# Fitting a minibinder to a charged helical surface

How do you bind a surface where greasy side chains sit among charges of both signs? Covering the nonpolar atoms is favorable, but a charge that loses its water needs a partner in return. That is the problem posed by this site on aspartyl-tRNA amidotransferase from Eubacteriales.

Here is the target: MSLKEKFLSDMKEAMKEKNVLRKNTIQLVRAAVLQKEKDTLQEVSDEQILDILVQEVKKRKDALIDFKKAERQDLIEETEAELAVLSTYMPQQFSEEDLLKIIQKIIGEVGATSMKDMGKVMTLLTPQVKGRADSSQVSRIVKECLTKQ

And here is our 92-residue starting minibinder: SDEDEEEDEEEDREWLLRQIEYIFVRAQVKALELLRGASPEQRERVLLALKRVQEKAKEIVRRGGGLDNQPAYIEFAERLAREEMVRQVAAV

Backbone model:
């Protein structure tokens, strides 16, 4: 079953359960998928849907920063519930601890010692973490590892 | 049934009104960050302007606007909030 088919099935289930937040969260993702198909005139793949999910998660994590500054606990709770719905469609993400272990292993394997080696590290790292880690987080941790010495 | 459809429309309206609130709370936070050096009166004026735009967007939804394409209405409301925030902050 494709992610696109799973979204439709899960949205129907949420409607039957009267779970408005889950239904509408899934509907927003489906709308983004449909918009992508209109823009490209092609059916989207599960990999492209994963990219859409990553962006939807990022939008909500950024919104949480603002809602915390505004001390809006009601909006925080609703946004965290939306994130929980989205997380059910994501592949298991690497924890920061696990990501650090993977990065250190690759650094050791290539003998990387400085930022001059950044490209070499990223070339080997990217296929191993693609879709399971935030690219900004990956780059930051690599830079930290390469500059601590 | 007609009753089921009215309940679904009301749920969608309430959800869309909530999305507008999310959008404008975020715009208010951004405006206050940009206006740290401004007077309390200048900050209040900007927040009131954002609230006026927010209420216009909500009123359209209360009258049934946006329900036929909620994602598009959300994008429209995001643009309204950003444009009003930028205009008001620049005028300070």
């Amino acid at each position: 079953m494709s992610l696109k088919e799973k979204f439709l099935s899960d949205m129907k289930e949420a409607m039957k359960e009267k779970n408005v937040l889950r239904k509408n969260t899934i509907q927003l993702v489906r709308a983004a998928v449909l918009q992508k198909e209109k823009d490209t005139l092609q059916e989207v793949s599960d990999e492209q849907i994963l990219d859409i999910l990553v962006q939807e998660v990022k939008k909500r994590k950024d919104a949480l920063i603002d809602f915390k500054k505004a001390e809006r606990q009601d909006l925080i709770e609703e946004t965290e519930a939306e994130l929980a719905v989205l997380s059910t469609y994501m592949p298991q993400q690497f924890s920061e601890e696990d990501l650090l272990k993977i990065i250190q292993k690759i650094i050791g394997e290539v003998g990387a010692t400085s930022m001059k080696d950044m490209g070499k590290v990223m070339t080997l790292l990217t296929p191993q973490v693609k879709g399971r880690a935030d690219s900004s987080q990956v780059s930051r941790i690599v830079k930290e590892c390469l500059t601590k010495q | 049934s007609d009753e089921d459809e009215e309940e679904d429309e009301e749920e969608d309206r309430e959800w869309l009104l909530r999305q507008i609130e999310y959008i404008f709370v975020r715009a208010q936070v951004k405006a206050l960050e940009l206006l740290r050096g401004a007077s309390p009166e200048q900050r209040e004026r900007v927040l009131l302007a954002l609230k006026r735009v927010q209420e216009k967007a909500k009123e359209i939804v209360r009258r049934g606007g946006g329900l036929d394409n909620q994602p598009a209405y959300i994008e429209f409301a995001e643009r309204l909030a950003r444009e009003e925030m930028v205009r008001q902050v620049a005028a300070v």

Every structure and change in binding here is computed, not measured. Each step edits the best design so far, which I call the template.

## The middle and far end of helix 1

Applied to the starting binder, E21D is predicted to be detrimental to binding. The shorter acid keeps the salt bridge to target R72 and meets L75, but sits near the target's negative D74. Binder Y22 also loses its hold on target L75 and E78, and binder V29 leaves target K69. Repulsion and disturbed neighbors may both contribute.

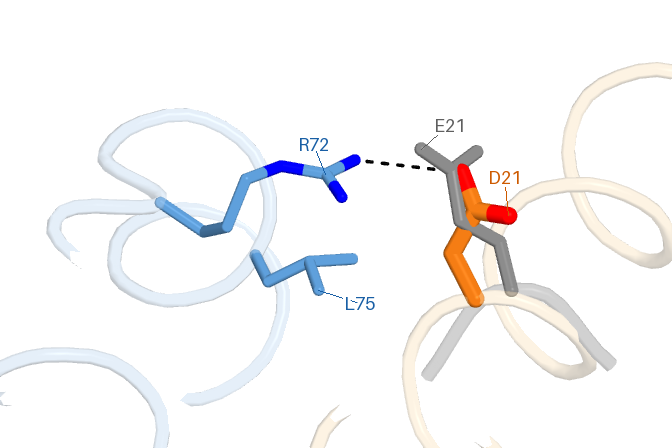
E21D near target R72 and L75, with the old side chain gray, the new one orange and target residues blue. Only one of the repeated predictions is pictured each time, with dashes for its possible hydrogen bonds; only those that persist from model to model count as bonds in the text.

As far as predicted binding goes, E33Q is about neutral. The binder's glutamate pairs with target K69 but lies near the acidic D66, whereas glutamine only grazes K69. Losing an attraction and a repulsion together may cancel out. We keep E33.

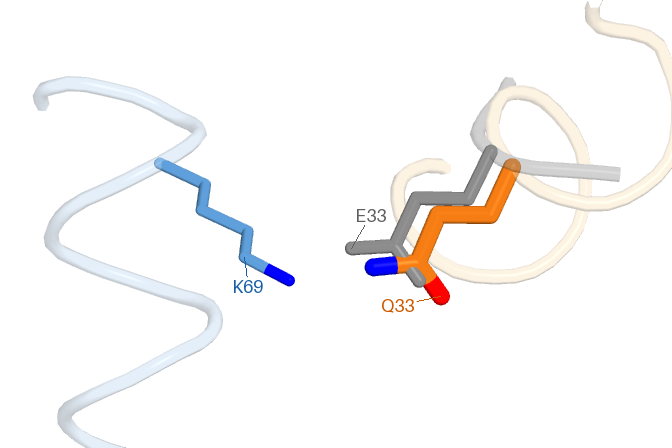
E33Q beside target K69.

The R18F+E21F+E33D variant is modelled to bind far less strongly than the template. The original residues form salt bridges with target E78, R72 and K69, respectively, and phenylalanine cannot make such a pair. That is a plausible cost, but the variant has no reliable placement from which to read new contacts.

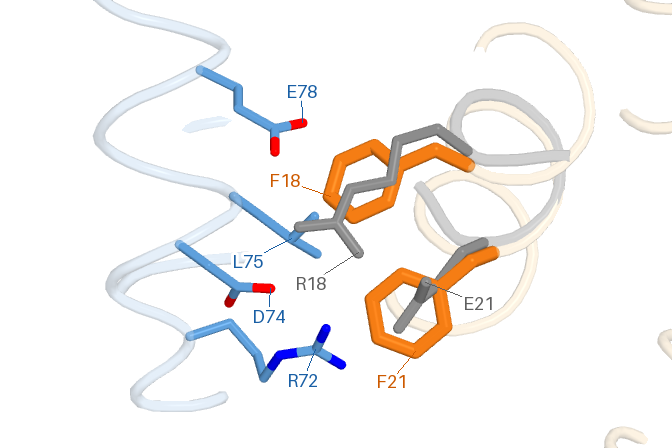
R18F+E21F laid onto the template's pose, near target R72, D74, L75 and E78.

For R18Y+E21D+V29W, predicted affinity drops steeply. We remove the charge facing target E78, repeat the shortening opposite R72, and put a large ring where valine rests against target D66, K69 and A70. The resulting complex is uncertain, so we cannot divide the blame.

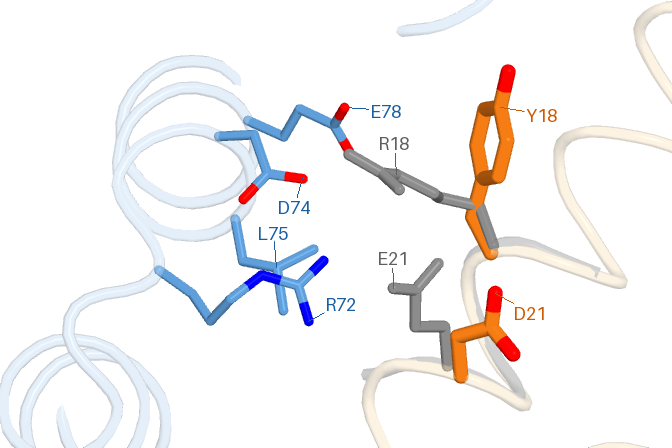
R18Y+E21D overlaid on the template's pose, with target R72, D74, L75 and E78.

With K30E+E33F+Q70H, the binder is expected to bind much less tightly. In the template, K30 has no lasting partner, E33 pairs with target K69, and Q70, on helix 3, brushes target Q27. The variant cannot be placed with confidence. Since E33Q is tolerated, losing that salt bridge seems an insufficient explanation.

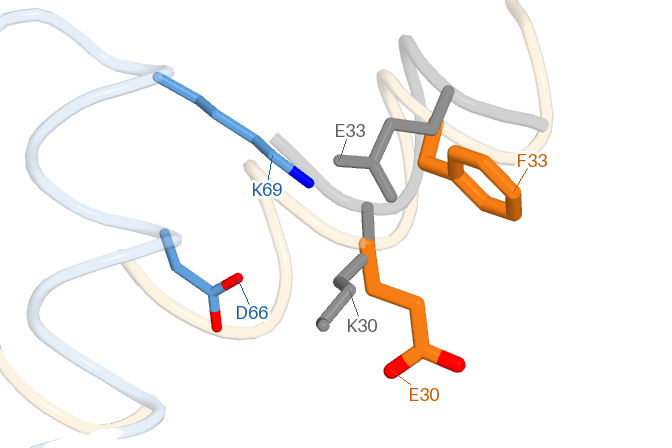
K30E+E33F with target D66 and K69.

Applied to the same template, R18S+E33F+I74A is predicted to be highly detrimental. It removes the charges that pair with target E78 and K69, and trims a helix 3 residue that skims target L28. No dependable binding geometry emerges. Every variant that replaces binder R18 fares badly, though none replaces it alone.

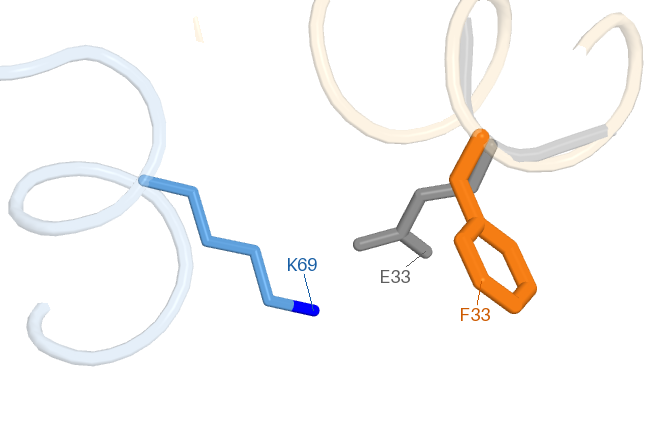
E33F superimposed on the template's pose, beside target K69.

## Helix 3

For modelled binding, I23A+Q70K+P71A is beneficial, and this becomes our template. Binder position 23 has no steady target contact before or after. The new K70 hydrogen-bonds to target Q27, despite the positive K23 nearby, while A71 only grazes target L28 and A31, where proline sat against A31.

Helix 1 gains contacts too: D8 pairs with target K18, D12 hydrogen-bonds to target N24, and W15 reaches target V20. The binder may be seating itself differently, but no single edit can take the credit.

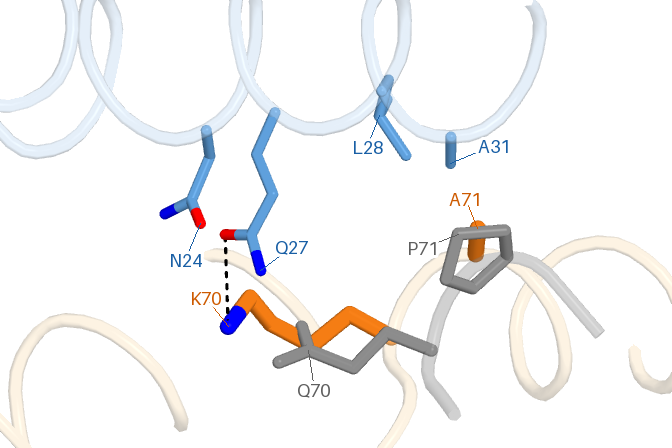
Q70K+P71A among target N24, Q27, L28 and A31.

## Along the face of helix 1

The V25W variant is computed to bind far less strongly than this template. Valine nestles against target F67 and L75, a nonpolar patch. Tryptophan is hydrophobic too, but the variant finds no convincing fit, which suggests that there is too little room for its rings.

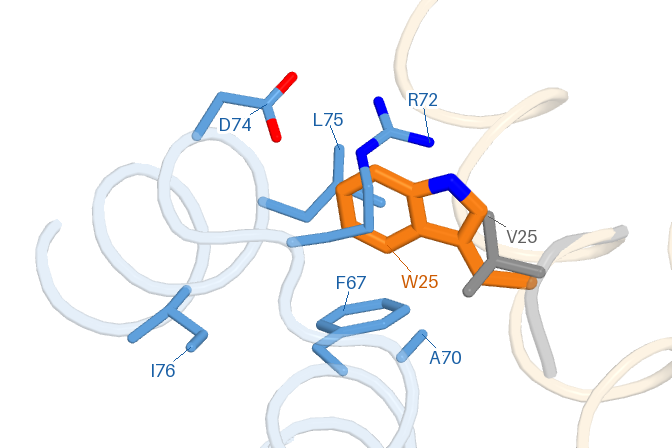
V25W laid onto the template's pose, amid target F67, A70, R72 and L75.

For E21A+Y22H+R26D, expected affinity falls sharply. In the template, E21 pairs with target R72, Y22 covers target F67 and L75, and R26 pairs with target D66. An acid facing D66 could well be repelled, although the variant's placement is unresolved and the other edits may matter too.

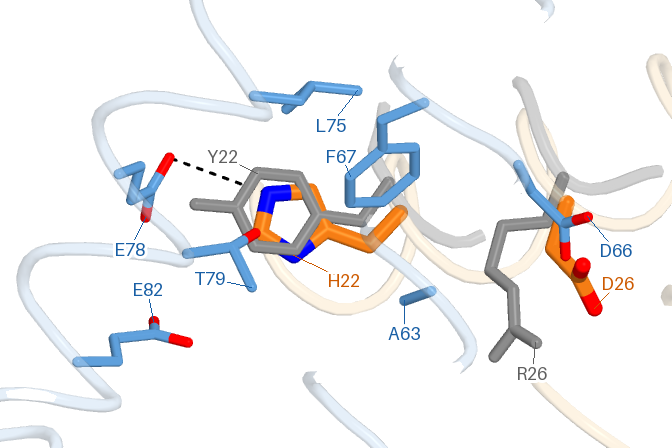
Y22H+R26D with target A63, D66, F67, L75 and E78.

With R26K, the binder is expected to bind less tightly. Arginine lies along target A63, D66 and F67 and forms a salt bridge with D66. Lysine merely rests against D66, and binder E21 now sits near the target's acidic D74. Positive charge alone seems insufficient; arginine's reach and broad, flat tip probably matter.

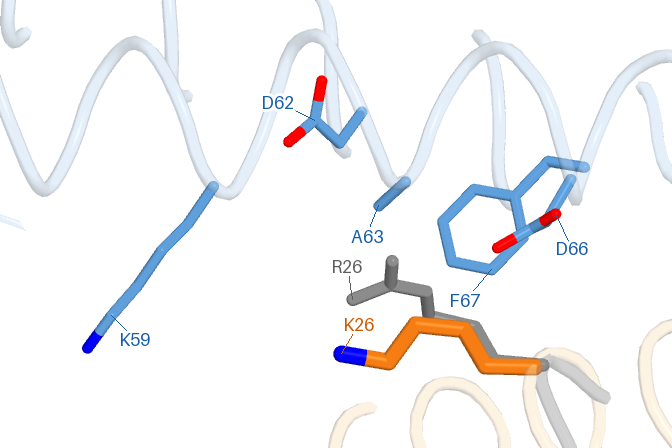
R26K near target A63, D66 and F67.

Applied to this binder, V29F is predicted to do binding considerable harm. Valine fits against target D66 and K69, while the phenylalanine variant yields no trustworthy complex. Crowding is a reasonable inference, consistent with the earlier combination containing V29W.

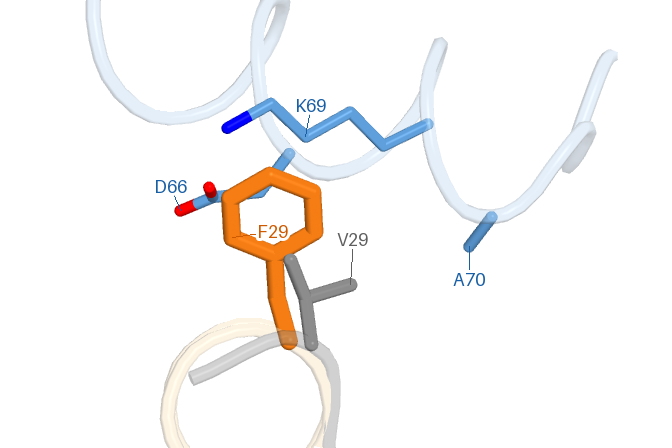
V29F overlaid on the template's pose, by target D66, K69 and A70.

As far as computed binding goes, D8E is roughly neutral. Near the start of helix 1, the longer acid trades a salt bridge with target K18 for one with K23. Either lysine apparently serves, and the template keeps D8.

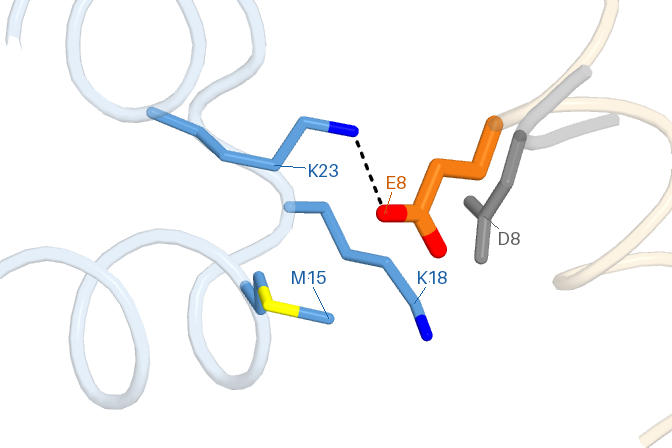
D8E with target M15, K18 and K23.

The Y22M variant is predicted to bind more strongly than the template, and we carry it forward. Tyrosine contacts target F67 and L75 and hydrogen-bonds to E78. Methionine gives up that bond but lies against all three residues. A flexible, nonpolar chain may follow this patch more comfortably than a rigid ring, enough to outweigh a hydrogen bond that water can replace.

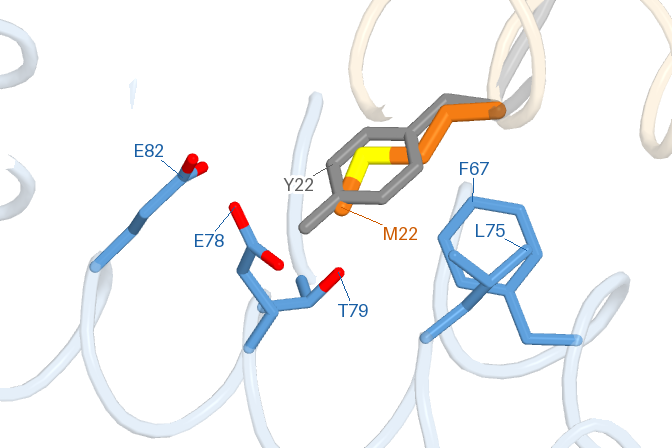
Y22M against target F67, L75, E78, T79 and E82.

For E11D+E21V+R26F, modelled affinity is far below the new template's. Binder position 11 still touches target V20. But valine only skims target R72 and L75, and phenylalanine contacts only target D66, so the salt bridges from both positions disappear. Those losses probably outweigh a new pairing between the binder's own E78 and target K59.

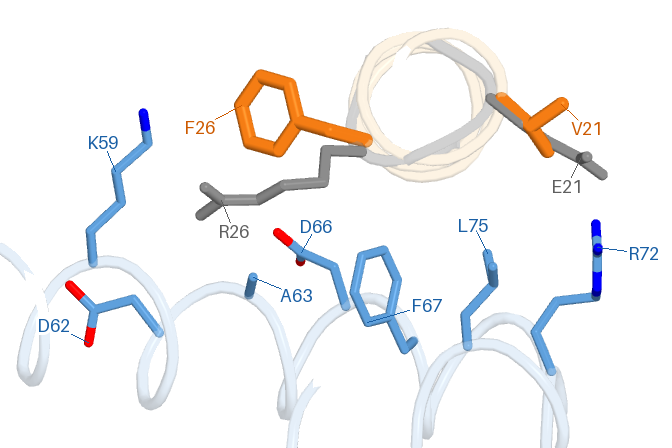
E21V+R26F with target A63, D66, F67, R72 and L75.

With W15T, we expect looser binding. Tryptophan spans target V20, N24 and L28; threonine keeps L28 and hydrogen-bonds to N24, but loses V20. Binder D8 and D12 also lose their polar links to the target, and new contacts from binder E11, V29 and K70 apparently do not compensate. The large ring may help position this whole end of the helix.

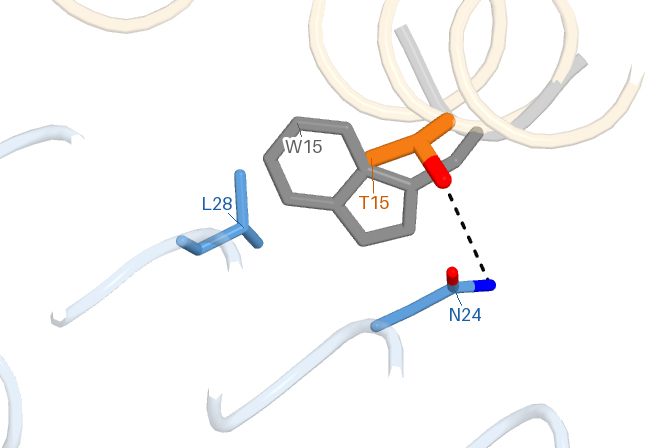
W15T near target N24 and L28, with the old binder laid onto the new pose.

Applied to the template, E21Q is predicted to be about neutral, so E21 stays. Its salt bridge to target R72 becomes a hydrogen bond. Recall that aspartate keeps the charge and fares worse, on an earlier template. Reach and a polar tip may count for more here than charge.

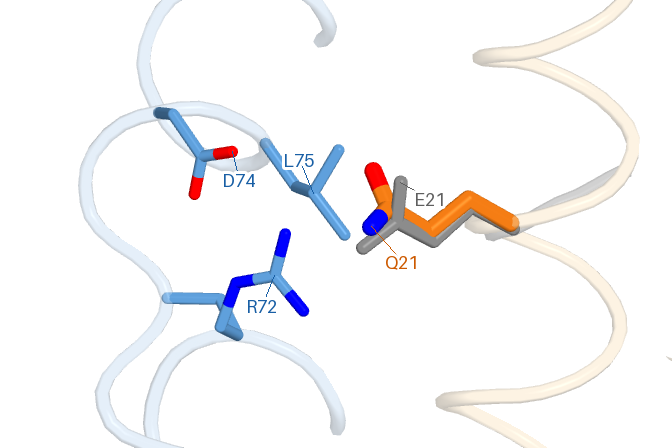
E21Q beside target R72, D74 and L75.

## Across helices 1 and 3

In terms of predicted binding, E11D+R26H+K70E is detrimental. Binder D11 stays against target V20. Histidine hydrogen-bonds to target D66 but lacks arginine's salt bridge and its contacts with A63 and F67, while binder E70 only brushes target N24 and Q27. Elsewhere, binder V25 leaves target L75, binder E33 is no longer near target D66, and binder E78 pairs with target K59. Losing arginine is a plausible cause, given R26K, but it is not isolated here.

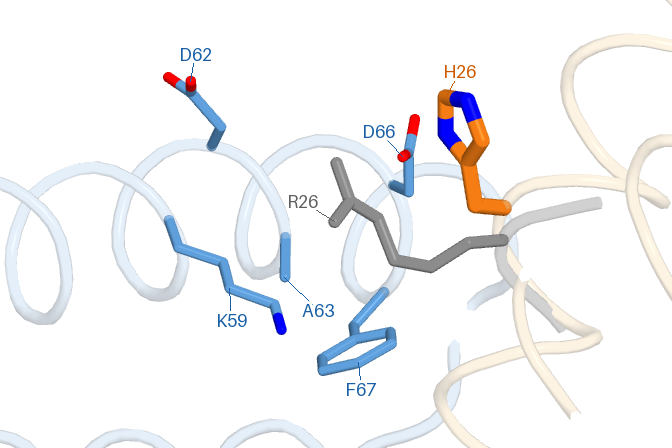
R26H near target A63, D66 and F67.

The K70L variant is computed to bind about as strongly as the template, which keeps K70. Leucine just grazes target N24, giving up the hydrogen bond to Q27 but also escaping the like charge of K23. Those effects may balance.

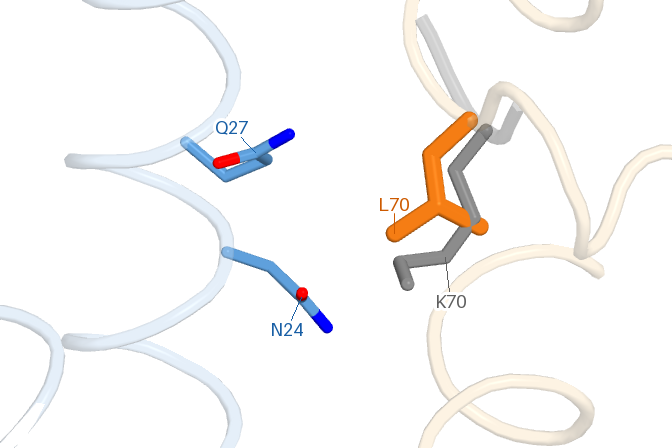
K70L beside target N24 and Q27.

## The whole interface

The best design carries Y22M+I23A+Q70K+P71A. It is predicted to bind far better than the start, with a confidently modelled interface.

Here is its sequence: SDEDEEEDEEEDREWLLRQIEMAFVRAQVKALELLRGASPEQRERVLLALKRVQEKAKEIVRRGGGLDNKAAYIEFAERLAREEMVRQVAAV

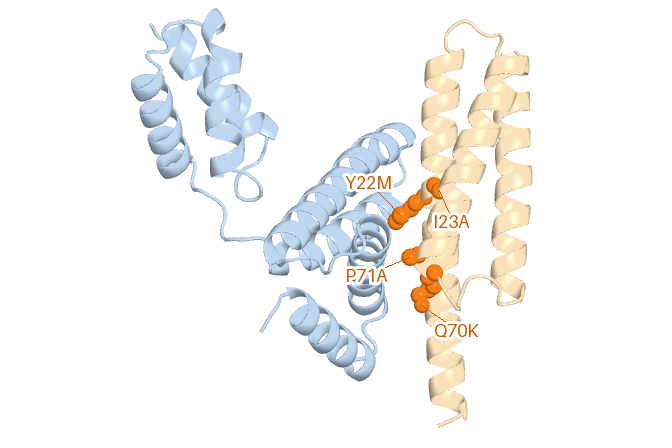
The final complex, with the target pale blue, the binder pale orange and side chains that differ from the start as orange spheres.

So what does this target want? The predictions favor a helix that covers its nonpolar patches with side chains of well-matched size. On the binder, that means a broad W15 across target V20, N24 and L28, a flexible M22 and compact V25 against target F67 and L75, and a small V29 beside target D66 and K69. They also favor arginine at binder position 26, which pairs with target D66 while covering its neighbors.

Around that center, binder D8, D12 and R18 meet opposite charges, and position 21 suits a polar chain of glutamate's length. Positions 8, 33 and 70 tolerate the single edits tried, while A23, K70 and A71 are supported only as a group. What the predictions discourage is putting bulky rings at 25 or 29, shrinking 15 or 21, replacing R26, or stripping away several salt bridges at once.